Client: My target is the sugar fermentation stimulation protein homolog from Caldivirga maquilingensis, possibly one domain of it: MLGFTINKPDVEGVFIKRINRFLGIGLINGVESLVHIHDPGRLKELLKPGIKFYAYHKDSGKTRFYLTAVDLGNELVLINSAIHNNVAAWLIENGLILKGYEVLRREPRFSGGRFDLMLKSPKGGYTMVEVKGVTLEEDGVAKFPDAPTLRGARHMIKLAKAIEEGYEAYVIFLVLRSNALLFTPNVSLDPRFSNALKYAIEHGVKVLAYKLALTRDWVLLPMGRVNVIL

My starting nanobody is: EVQVVESGGGLVQPGGSLRLSCAASGFTFSSDVDALGWYRQAPGNQHERVAIILNDGSTYYPDSVKGRFTISRDNAKNTGYLQMNSLKSEDTAVYYCATYKSRGGVLSPAYWGQGTQVTVSS

Predicted complex (target, then binder):
């Protein structure tokens, strides 16, 4: 079975340290270089000094490199939140999740904001979708979020509002850790997000967690659903 | 009436073992339980899930208890178990058993009991 192909990274390097949420320093071809990090998570278990990483080269402002994956030895982990919506749409379009649904629109407007996707249900109704990437994994348990997220909590409340207005609504967790066996909200880190998710579920919002593994050929392989447990 | 009752707690020395039981009445594990979990709560702390077993027999444990605790279930006896070995003072807590039902692809707690006290102290 084919998977979702991502562009092959241009360079590899060794991570030195994180400067802030969006910027770090890595050693690339013997030169200490700035590396842009496009993921809001803390990534403490992934971005350690000495970890091997892969990046794209970019000529944009002061940052020349854009981190896309880390190599833990036993797995590659995608660190690029910008493609999550495309991966979710690809899974739907190929019938791997939500079989029979059609992706109608990206970033549909709703109630002064946007969702990630709008779908047409096989029964004829419309479905609003939020997509969340999950890179935190502890002992086979994938957890979201990896940093407190007020915006994530507001998204769950907004999905519940879509239910009240006659839409179907889904939150899709893309589990990007190959050893993850189940998914649960990260209550200890972000009880507000956890409570918002429970509220959404009580209001009829549906939840999917789907695992993908990143191969050495730069393909995200669909690995199937994982159980969501509260 | 529908009921979950935990038992098997008590006082034990560090390094000792206890086996907790979780007995259900008014419903059946084979038809009404999609997963079984054990939680613990020490005074002033949040509940911590220390074990869960799914219908396919797969189990999960946090690092704090992995290798020391074993969850199991016996559908014929309508009972779940938590075997706790190599107990530490940090394991002192009230232990709760929770049954889960799957709805819309999400496993949510359905029934739980009053808990059983485990005290690890010399």
């Amino acid at each position: 079975m084919l998977g979702f192909t991502i562009n092959k990274p241009d360079v590899e390097g060794v991570f030195i340290k994180r400067i802030n949420r969006f910027l770090g320093i890595g050693l690339i071809n013997g030169v200490e270089s700035l590396v842009h990090i496009h993921d809001p998570g803390r990534l403490k278990e992934l971005l350690k000094p000495g970890i091997k990483f892969y990046a794209y080269h970019k000529d944009s402002g002061k940052t020349r490199f854009y981190l896309t994956a880390v190599d833990l030895g036993n797995e590659l982990v995608l660190i690029n939140s910008a493609i999550h919506n495309n991966v979710a749409a690809w899974l739907i379009e190929n019938g791997l999740i939500l079989k029979g649904y059609e992706v109608l629109r990206r970033e549909p407007r709703f109630s002064g904001g946007r969702f990630d996707l709008m779908l047409k249900s096989p029964k004829g109704g419309y479905t609003m979708v939020e997509v969340k990437g999950v890179t935190l994994e502890e002992d086979g348990v994938a957890k979201f979020p990896d940093a407190p997220t007020l915006r994530g909590a507001r998204h769950m409340i907004k999905l519940a509002k879509a239910i009240e207005e006659g839409y179907e609504a889904y939150v899709i967790f893309l589990v990007l850790r190959s050893n993850a066996l189940l998914f649960t909200p990260n209550v200890s880190l972000d009880p507000r997000f956890s409570n918002a998710l429970k509220y959404a579920i009580e209001h009829g919002v549906k939840v999917l967690a789907y695992k993908l593994a990143l191969t050495r050929d730069w393909v995200l392989l669909p690995m199937g659903r994982v159980n969501v447990i509260l | 009436e529908v009921q979950v009752v935990e038992s098997g707690g008590g006082l034990v020395q560090p390094g000792g073992s206890l086996r907790l039981s979780c007995a259900a009445s008014g419903f059946t594990f084979s038809s009404d339980v999609d997963a079984l979990g054990w939680y613990r709560q020490a005074p002033g702390n949040q509940h911590e899930r220390v074990a869960i077993i799914l219908n396919d027999g797969s189990t999960y444990y946090p690092d704090s208890v992995k290798g020391r605790f074993t969850i199991s279930r016996d559908n014929a006896k309508n009972t779940g178990y938590l075997q706790m070995n190599s107990l530490k003072s940090e394991d002192t807590a009230v232990y709760y058993c929770a049954t889960y039902k799957s709805r819309g692809g999400v496993l949510s707690p359905a029934y739980w009991g009053q808990g059983t006290q485990v005290t690890v102290s010399s």

How does it sit?

Consultant: All structures and binding changes here are computed predictions, not laboratory measurements. Numbering runs sequentially along each chain, without an antibody scheme.

The nanobody lies against the target's C-terminal stretch. In CDR3, Leu107 forms backbone hydrogen bonds with target Val228 and Leu230 and rests against Ile229, while Val106 nestles among target Ile201, Val207, Val228 and Leu230. Binder Tyr100 and Ile52 also meet Ile229. In CDR2, Tyr60 lies on target Leu181 and Leu182, hydrogen bonding to the former's backbone. From the framework, Arg49 bonds to the backbone of target Leu230, and Asp63 makes a backbone hydrogen bond to target Asp139, bringing like charges close.

Client: What does V106L with S108M, both in CDR3, do?

Consultant: This mutant is predicted to bind worse, so the start remains the incumbent, our best design so far. Met108 reaches target Ile201 and Leu230, where serine only grazes Leu230, but Leu106 loses valine's contact with target Val207. That hydrophobic patch may suit valine's shape better, though either substitution could be responsible.

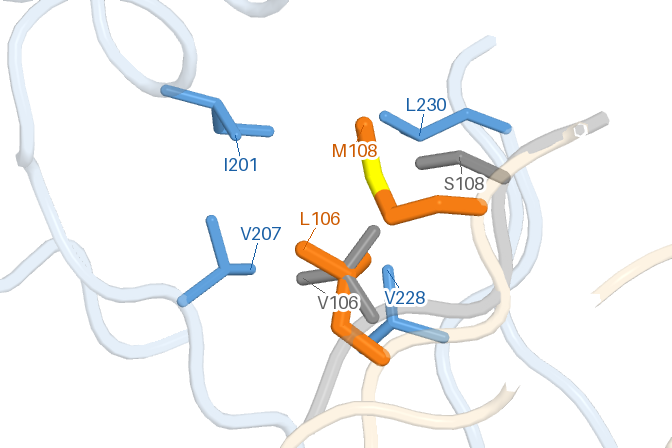
V106L and S108M beside target Ile201, Val207, Val228 and Leu230, with old side chains gray, new ones orange and target residues blue. Here and below, any dashes link polar atoms that lie close in one sampled model; the description keeps to bonds found in a majority of the models.

Client: And G105F with L107V?

Consultant: Predicted binding is about the same, and neither is kept. Phe105 adds packing against target Arg225 and Asn227 and a backbone bond to Val228. Val107 preserves the backbone pairing and touches target Asn227 as well as Ile229. However, binder Tyr100 loses Ile229 and Val106 loses Val228, perhaps offsetting those gains.

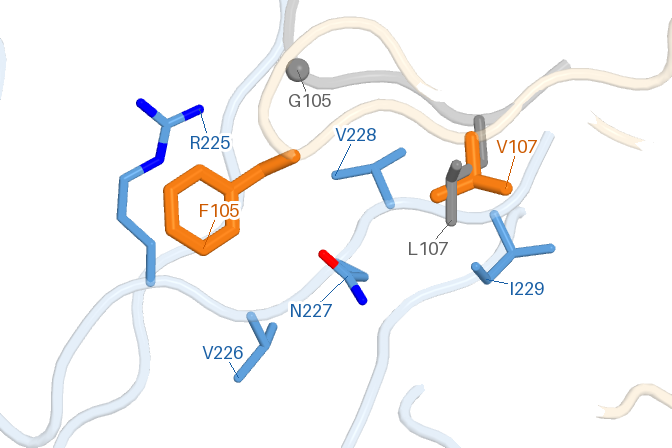
G105F and L107V along target Arg225 through Ile229.

Client: What about G104E with L107F?

Consultant: The pair is predicted to improve binding and gives us a new incumbent. Phe107 retains leucine's backbone bonds while spreading over target Asn227 and Ile229. Glu104 makes a backbone hydrogen bond to target Arg225, and binder Gly105 now pairs with target Val228. A broad ring plausibly covers this stretch well, but the substitutions' effects cannot be separated.

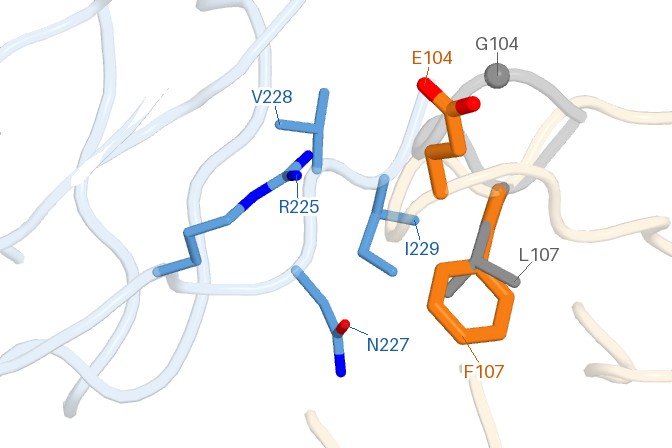
G104E and L107F with target Arg225, Asn227, Val228 and Ile229.

Client: How does L54V in CDR2 fare alongside E104Q?

Consultant: It is predicted to impair binding, and both are dropped. Leu54 brushes target Asn227 and Ile229, whereas the shorter valine brushes only Asn227. Gln104 trades the bond to target Arg225 for contact with Lys206, and binder Arg49 loses a hydrogen bond to target Thr184. Reduced reach at 54 could matter, as could removing a negative charge near basic residues.

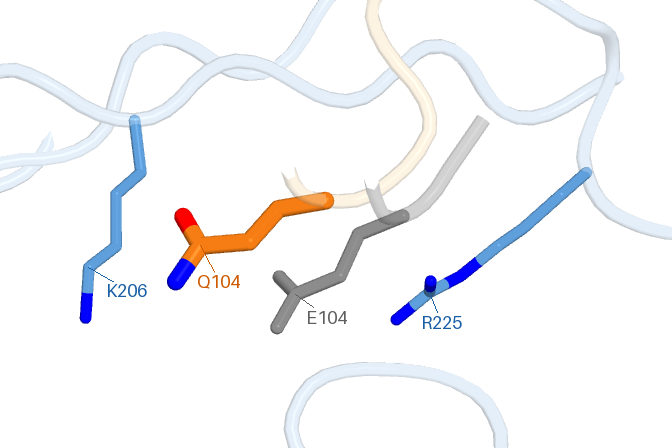
E104Q near target Lys206 and Arg225.

Client: Suppose we take G105D and S108Y?

Consultant: Expected binding hardly moves, so the incumbent stays. Asp105 makes the same backbone bond to target Val228 as glycine. Tyr108 gains packing against target Ile201 and Leu230, while binder Arg49 lets go of target Thr184. Extra contact does not automatically improve a prediction.

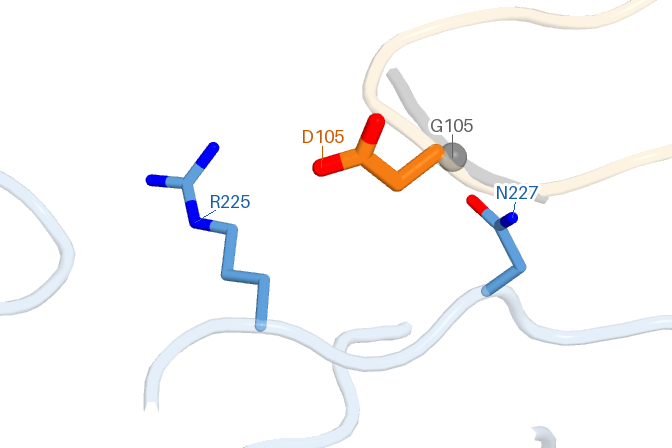
G105D beside target Arg225 and Asn227.

Client: What happens with E104W and F107Q?

Consultant: This mutant is predicted to bind far worse and is discarded. It has no reliable placement on the target, so its contacts cannot be read. Polar glutamine may be a poor replacement for the ring over target Ile229, or tryptophan may be too bulky at 104.

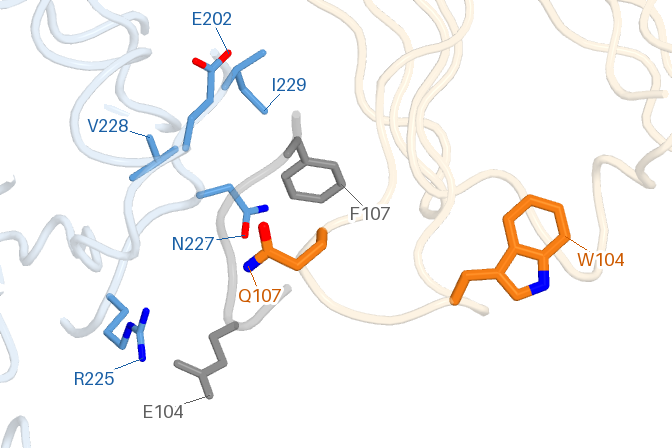
E104W and F107Q laid onto the earlier design's pose, with target Glu202, Arg225 and Asn227 through Ile229.

Client: And Y100D together with F107K?

Consultant: Binding is predicted to be greatly impaired, leaving the incumbent in place. Again the pose is too uncertain to interpret. In the incumbent, Tyr100 skims target Ile229 and Leu230, and Phe107 covers Ile229. Charged groups are costly to take out of water, so they probably suit this nonpolar surface poorly.

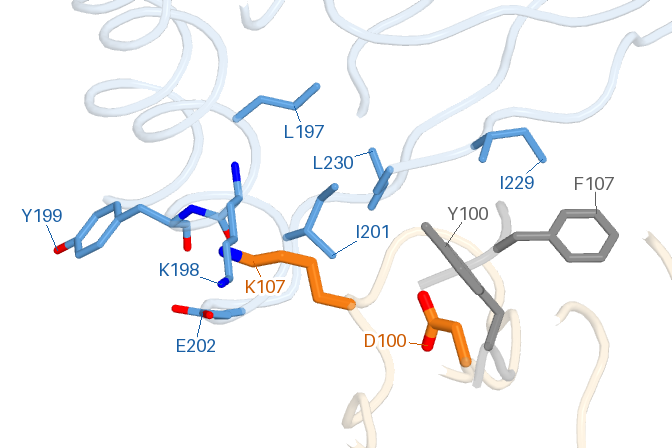
Y100D and F107K laid onto the earlier design's pose, with target residues including Ile201, Glu202, Ile229 and Leu230.

Client: In CDR2, what do I52V and Y60N do?

Consultant: They leave predicted binding roughly level and are not adopted. Val52 gives up isoleucine's packing against target Ile229, and Asn60 keeps target Leu182 but loses Leu181. The contacts do not explain why these losses are tolerated.

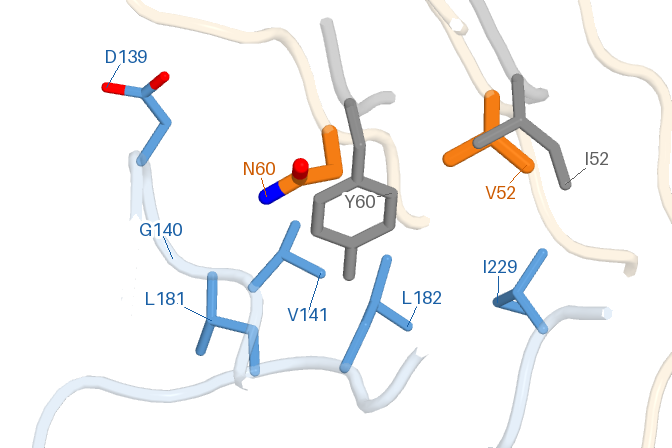
I52V and Y60N with target Asp139 through Val141, Leu181, Leu182 and Ile229.

Client: What about L54F alone?

Consultant: It is predicted to bind better and joins the incumbent. Where leucine only grazes the surface, Phe54 settles against target Leu182, Asn227 and Ile229. Binder Tyr60 also gains a hydrogen bond to the backbone of target Asp139, although Arg49 loses its bond to target Thr184. Here one substitution earns the credit, probably because the larger ring bridges the target's Leu182 strand and its C-terminal stretch.

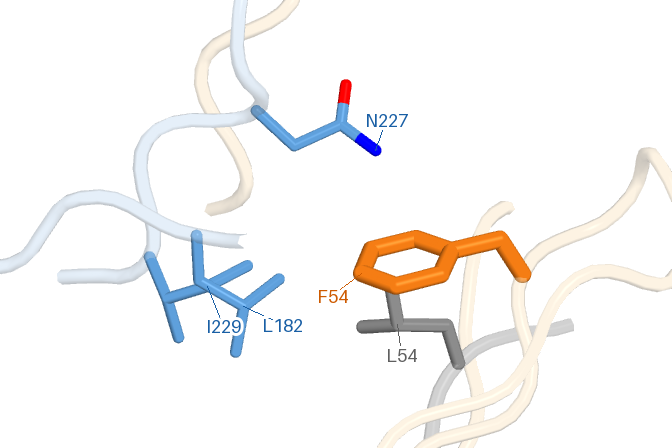
L54F with target Leu182, Asn227 and Ile229.

Client: Back in CDR3, how about G105F with P109L?

Consultant: The prediction is essentially unchanged, and so is the incumbent. Phe105 keeps the backbone bond to target Val228 and leans on Arg225, while binder Tyr60 picks up target Leu181. Leu109 loses proline's contact with target Leu230 and finds no stable replacement. Gains and losses may cancel.

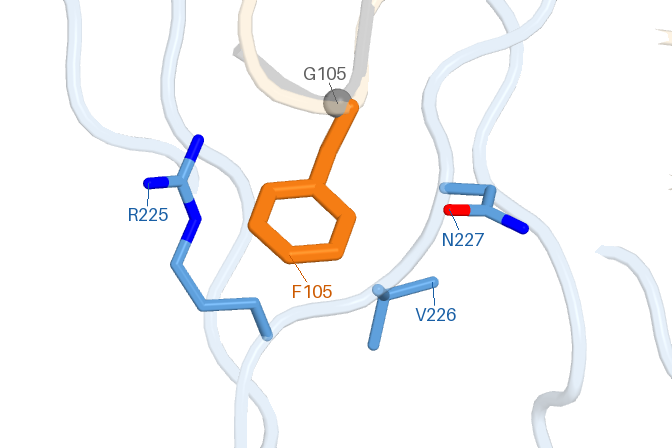
G105F beside target Arg225, Val226 and Asn227.

Client: What comes of E104G with S108I?

Consultant: This mutant is predicted to bind better, and both substitutions carry forward. Ile108 packs against target Leu230, which serine hardly reaches. Restoring Gly104 sacrifices glutamate's salt bridge with target Lys206 and its bond to Arg225, but brings backbone pairing with target Val207. Binder Arg103 now contacts target Glu202 and bonds to its backbone, Tyr60 gains target Leu181, and Gly105 loses its bond to target Val228. The loop seems to reseat, though neither substitution can be credited alone.

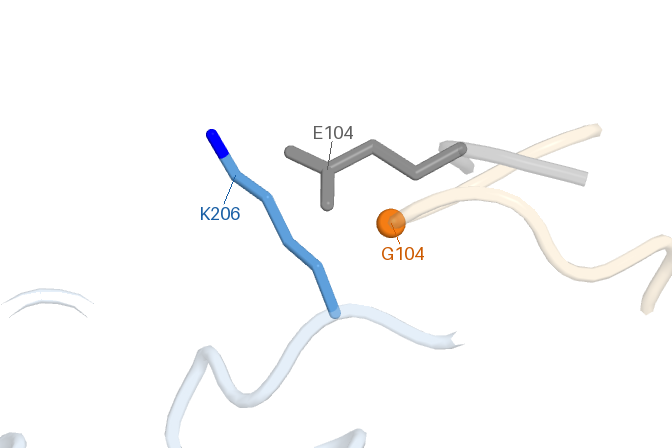
E104G near target Lys206, with the old binder laid onto the new pose.

Client: And G104A by itself?

Consultant: It is predicted to bind about equally well, so glycine stays. Ala104 holds the backbone bond to target Val207 and adds contact with Lys206, while binder Arg103 stops packing against target Glu202. There appears to be room for a methyl group, without a net benefit.

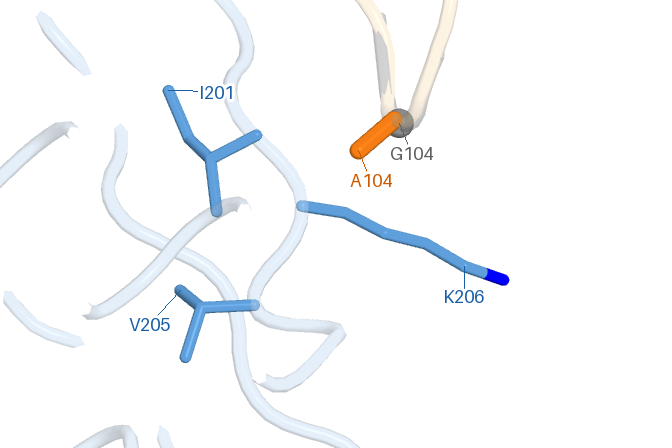
G104A with target Ile201, Val205 and Lys206.

Client: How does G105M with F107V compare?

Consultant: The pair is predicted to impair binding and is set aside. Val107 retains the backbone pairing and target Ile229 but loses Asn227. Met105 reaches target Leu208 and Arg225, and binder Arg103 reaches Ile201, yet Gly104 loses its bond to target Val207. The missing ring, a disturbed loop or both could account for it.

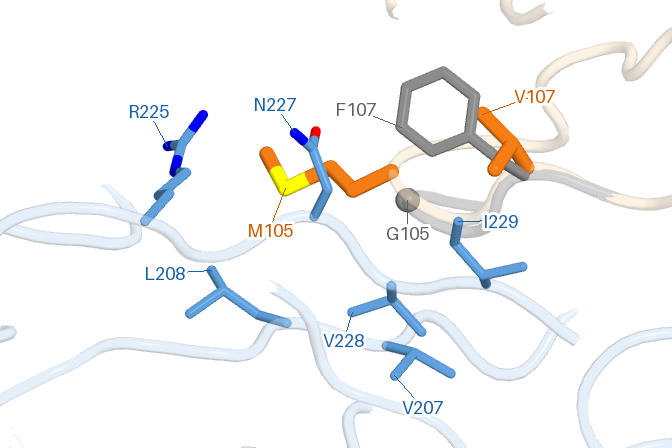
G105M and F107V with target Val207, Leu208, Arg225 and Asn227 through Ile229.

Client: What about F54L with F107A?

Consultant: That mutant is predicted to bind much worse, so both phenylalanines stay. Leu54 retains only target Asn227. Ala107 still pairs with the target backbone but no longer covers Asn227 or Ile229. Binder Tyr60 also leaves target Gly140 and Val141, moving its hydrogen bond from Asp139 to Leu181. Backbone pairing apparently cannot compensate for so much lost packing.

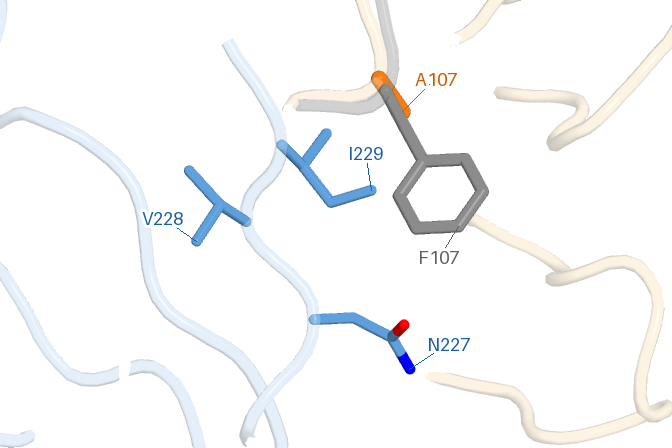
F107A beside target Asn227, Val228 and Ile229.

Client: What does Y60I do?

Consultant: It is predicted to impair binding severely and is not kept. Isoleucine still meets target Leu181 and Leu182, but loses Gly140, Val141 and the hydrogen bond to Asp139's backbone. This suggests that hydrophobicity alone is insufficient, and that tyrosine's reach and hydroxyl help engage the neighboring target loop.

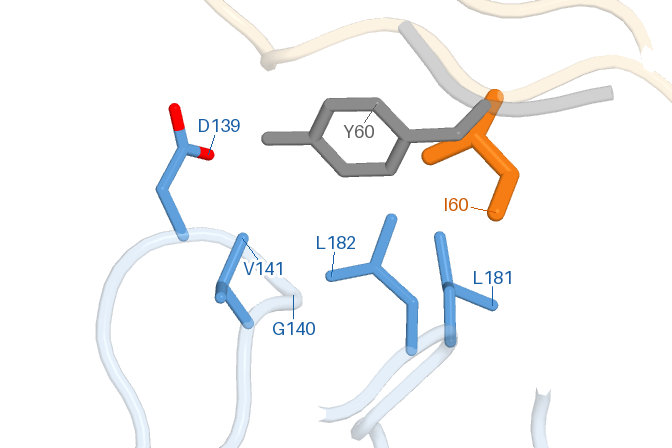
Y60I with target Asp139, Gly140, Val141, Leu181 and Leu182.

Client: And Y60N, this time alone?

Consultant: It is predicted to bind worse, so tyrosine remains. Asn60 keeps only target Leu182. The same substitution is neutral alongside I52V in an earlier incumbent, possibly because tyrosine there has no bond to target Asp139 to lose. The contacts do not explain why asparagine costs less than isoleucine.

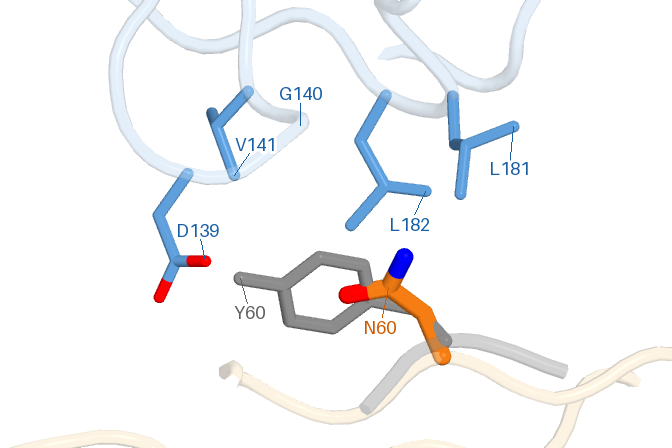
Y60N with target Asp139, Gly140, Val141, Leu181 and Leu182.

Client: How about Y100M with G104N?

Consultant: Predicted binding is similar, and the incumbent holds. Met100 only skims target Ile229, against which tyrosine packs. Asn104 keeps the backbone pairing with target Val207, bonds to the backbone of Ile201 and touches Gly204, Val205 and Lys206. These changes may balance, or each may matter little.

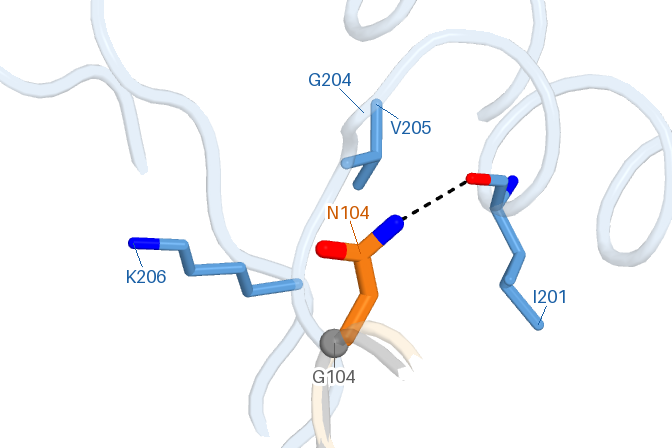
G104N with target Ile201, Gly204, Val205 and Lys206.

Client: Which design is best overall?

Consultant: The one carrying L54F, L107F and S108I, with position 104 back at glycine. It is predicted to bind far better than the start, with a confidently modelled interface.

Its sequence is: EVQVVESGGGLVQPGGSLRLSCAASGFTFSSDVDALGWYRQAPGNQHERVAIIFNDGSTYYPDSVKGRFTISRDNAKNTGYLQMNSLKSEDTAVYYCATYKSRGGVFIPAYWGQGTQVTVSS

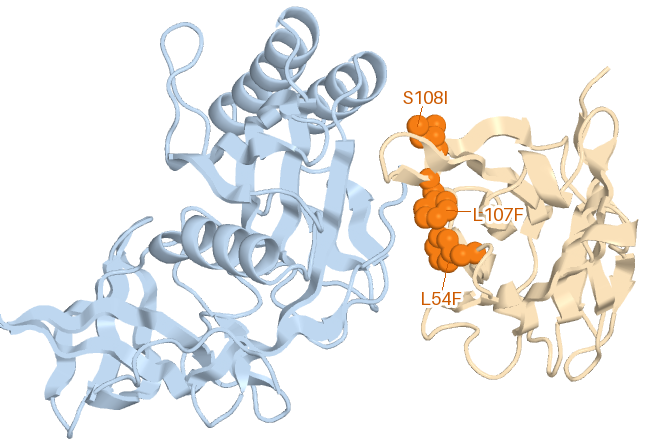
The final complex, target pale blue and binder pale orange, with side chains that differ from the start as orange spheres.

Client: So what does this target want from a binder?

Consultant: The predictions favor a CDR3 that pairs with the target backbone, through binder 107 at Val228 and Leu230 and binder 104 at Val207, surrounded by nonpolar packing. They favor aromatic rings at binder 54 and 107 over target Asn227 and Ile229, and tyrosine at 60 spanning target Leu181, Leu182 and the Asp139 loop. Single substitutions support Phe54 and Tyr60, whereas the case for Phe107 rests on paired ones.

Around target Leu230, the preferred combination is binder Val106, Ile108 and Pro109, although none is tested in isolation. Binder 104 accommodates glycine or alanine, and asparagine alongside Y100M, while no mutant with a larger side chain at 105 shows a predicted gain. The predictions argue against shrinking 54 or 107, replacing Tyr60 once it engages the Asp139 loop, or putting polar or charged side chains at 107 over target Ile229.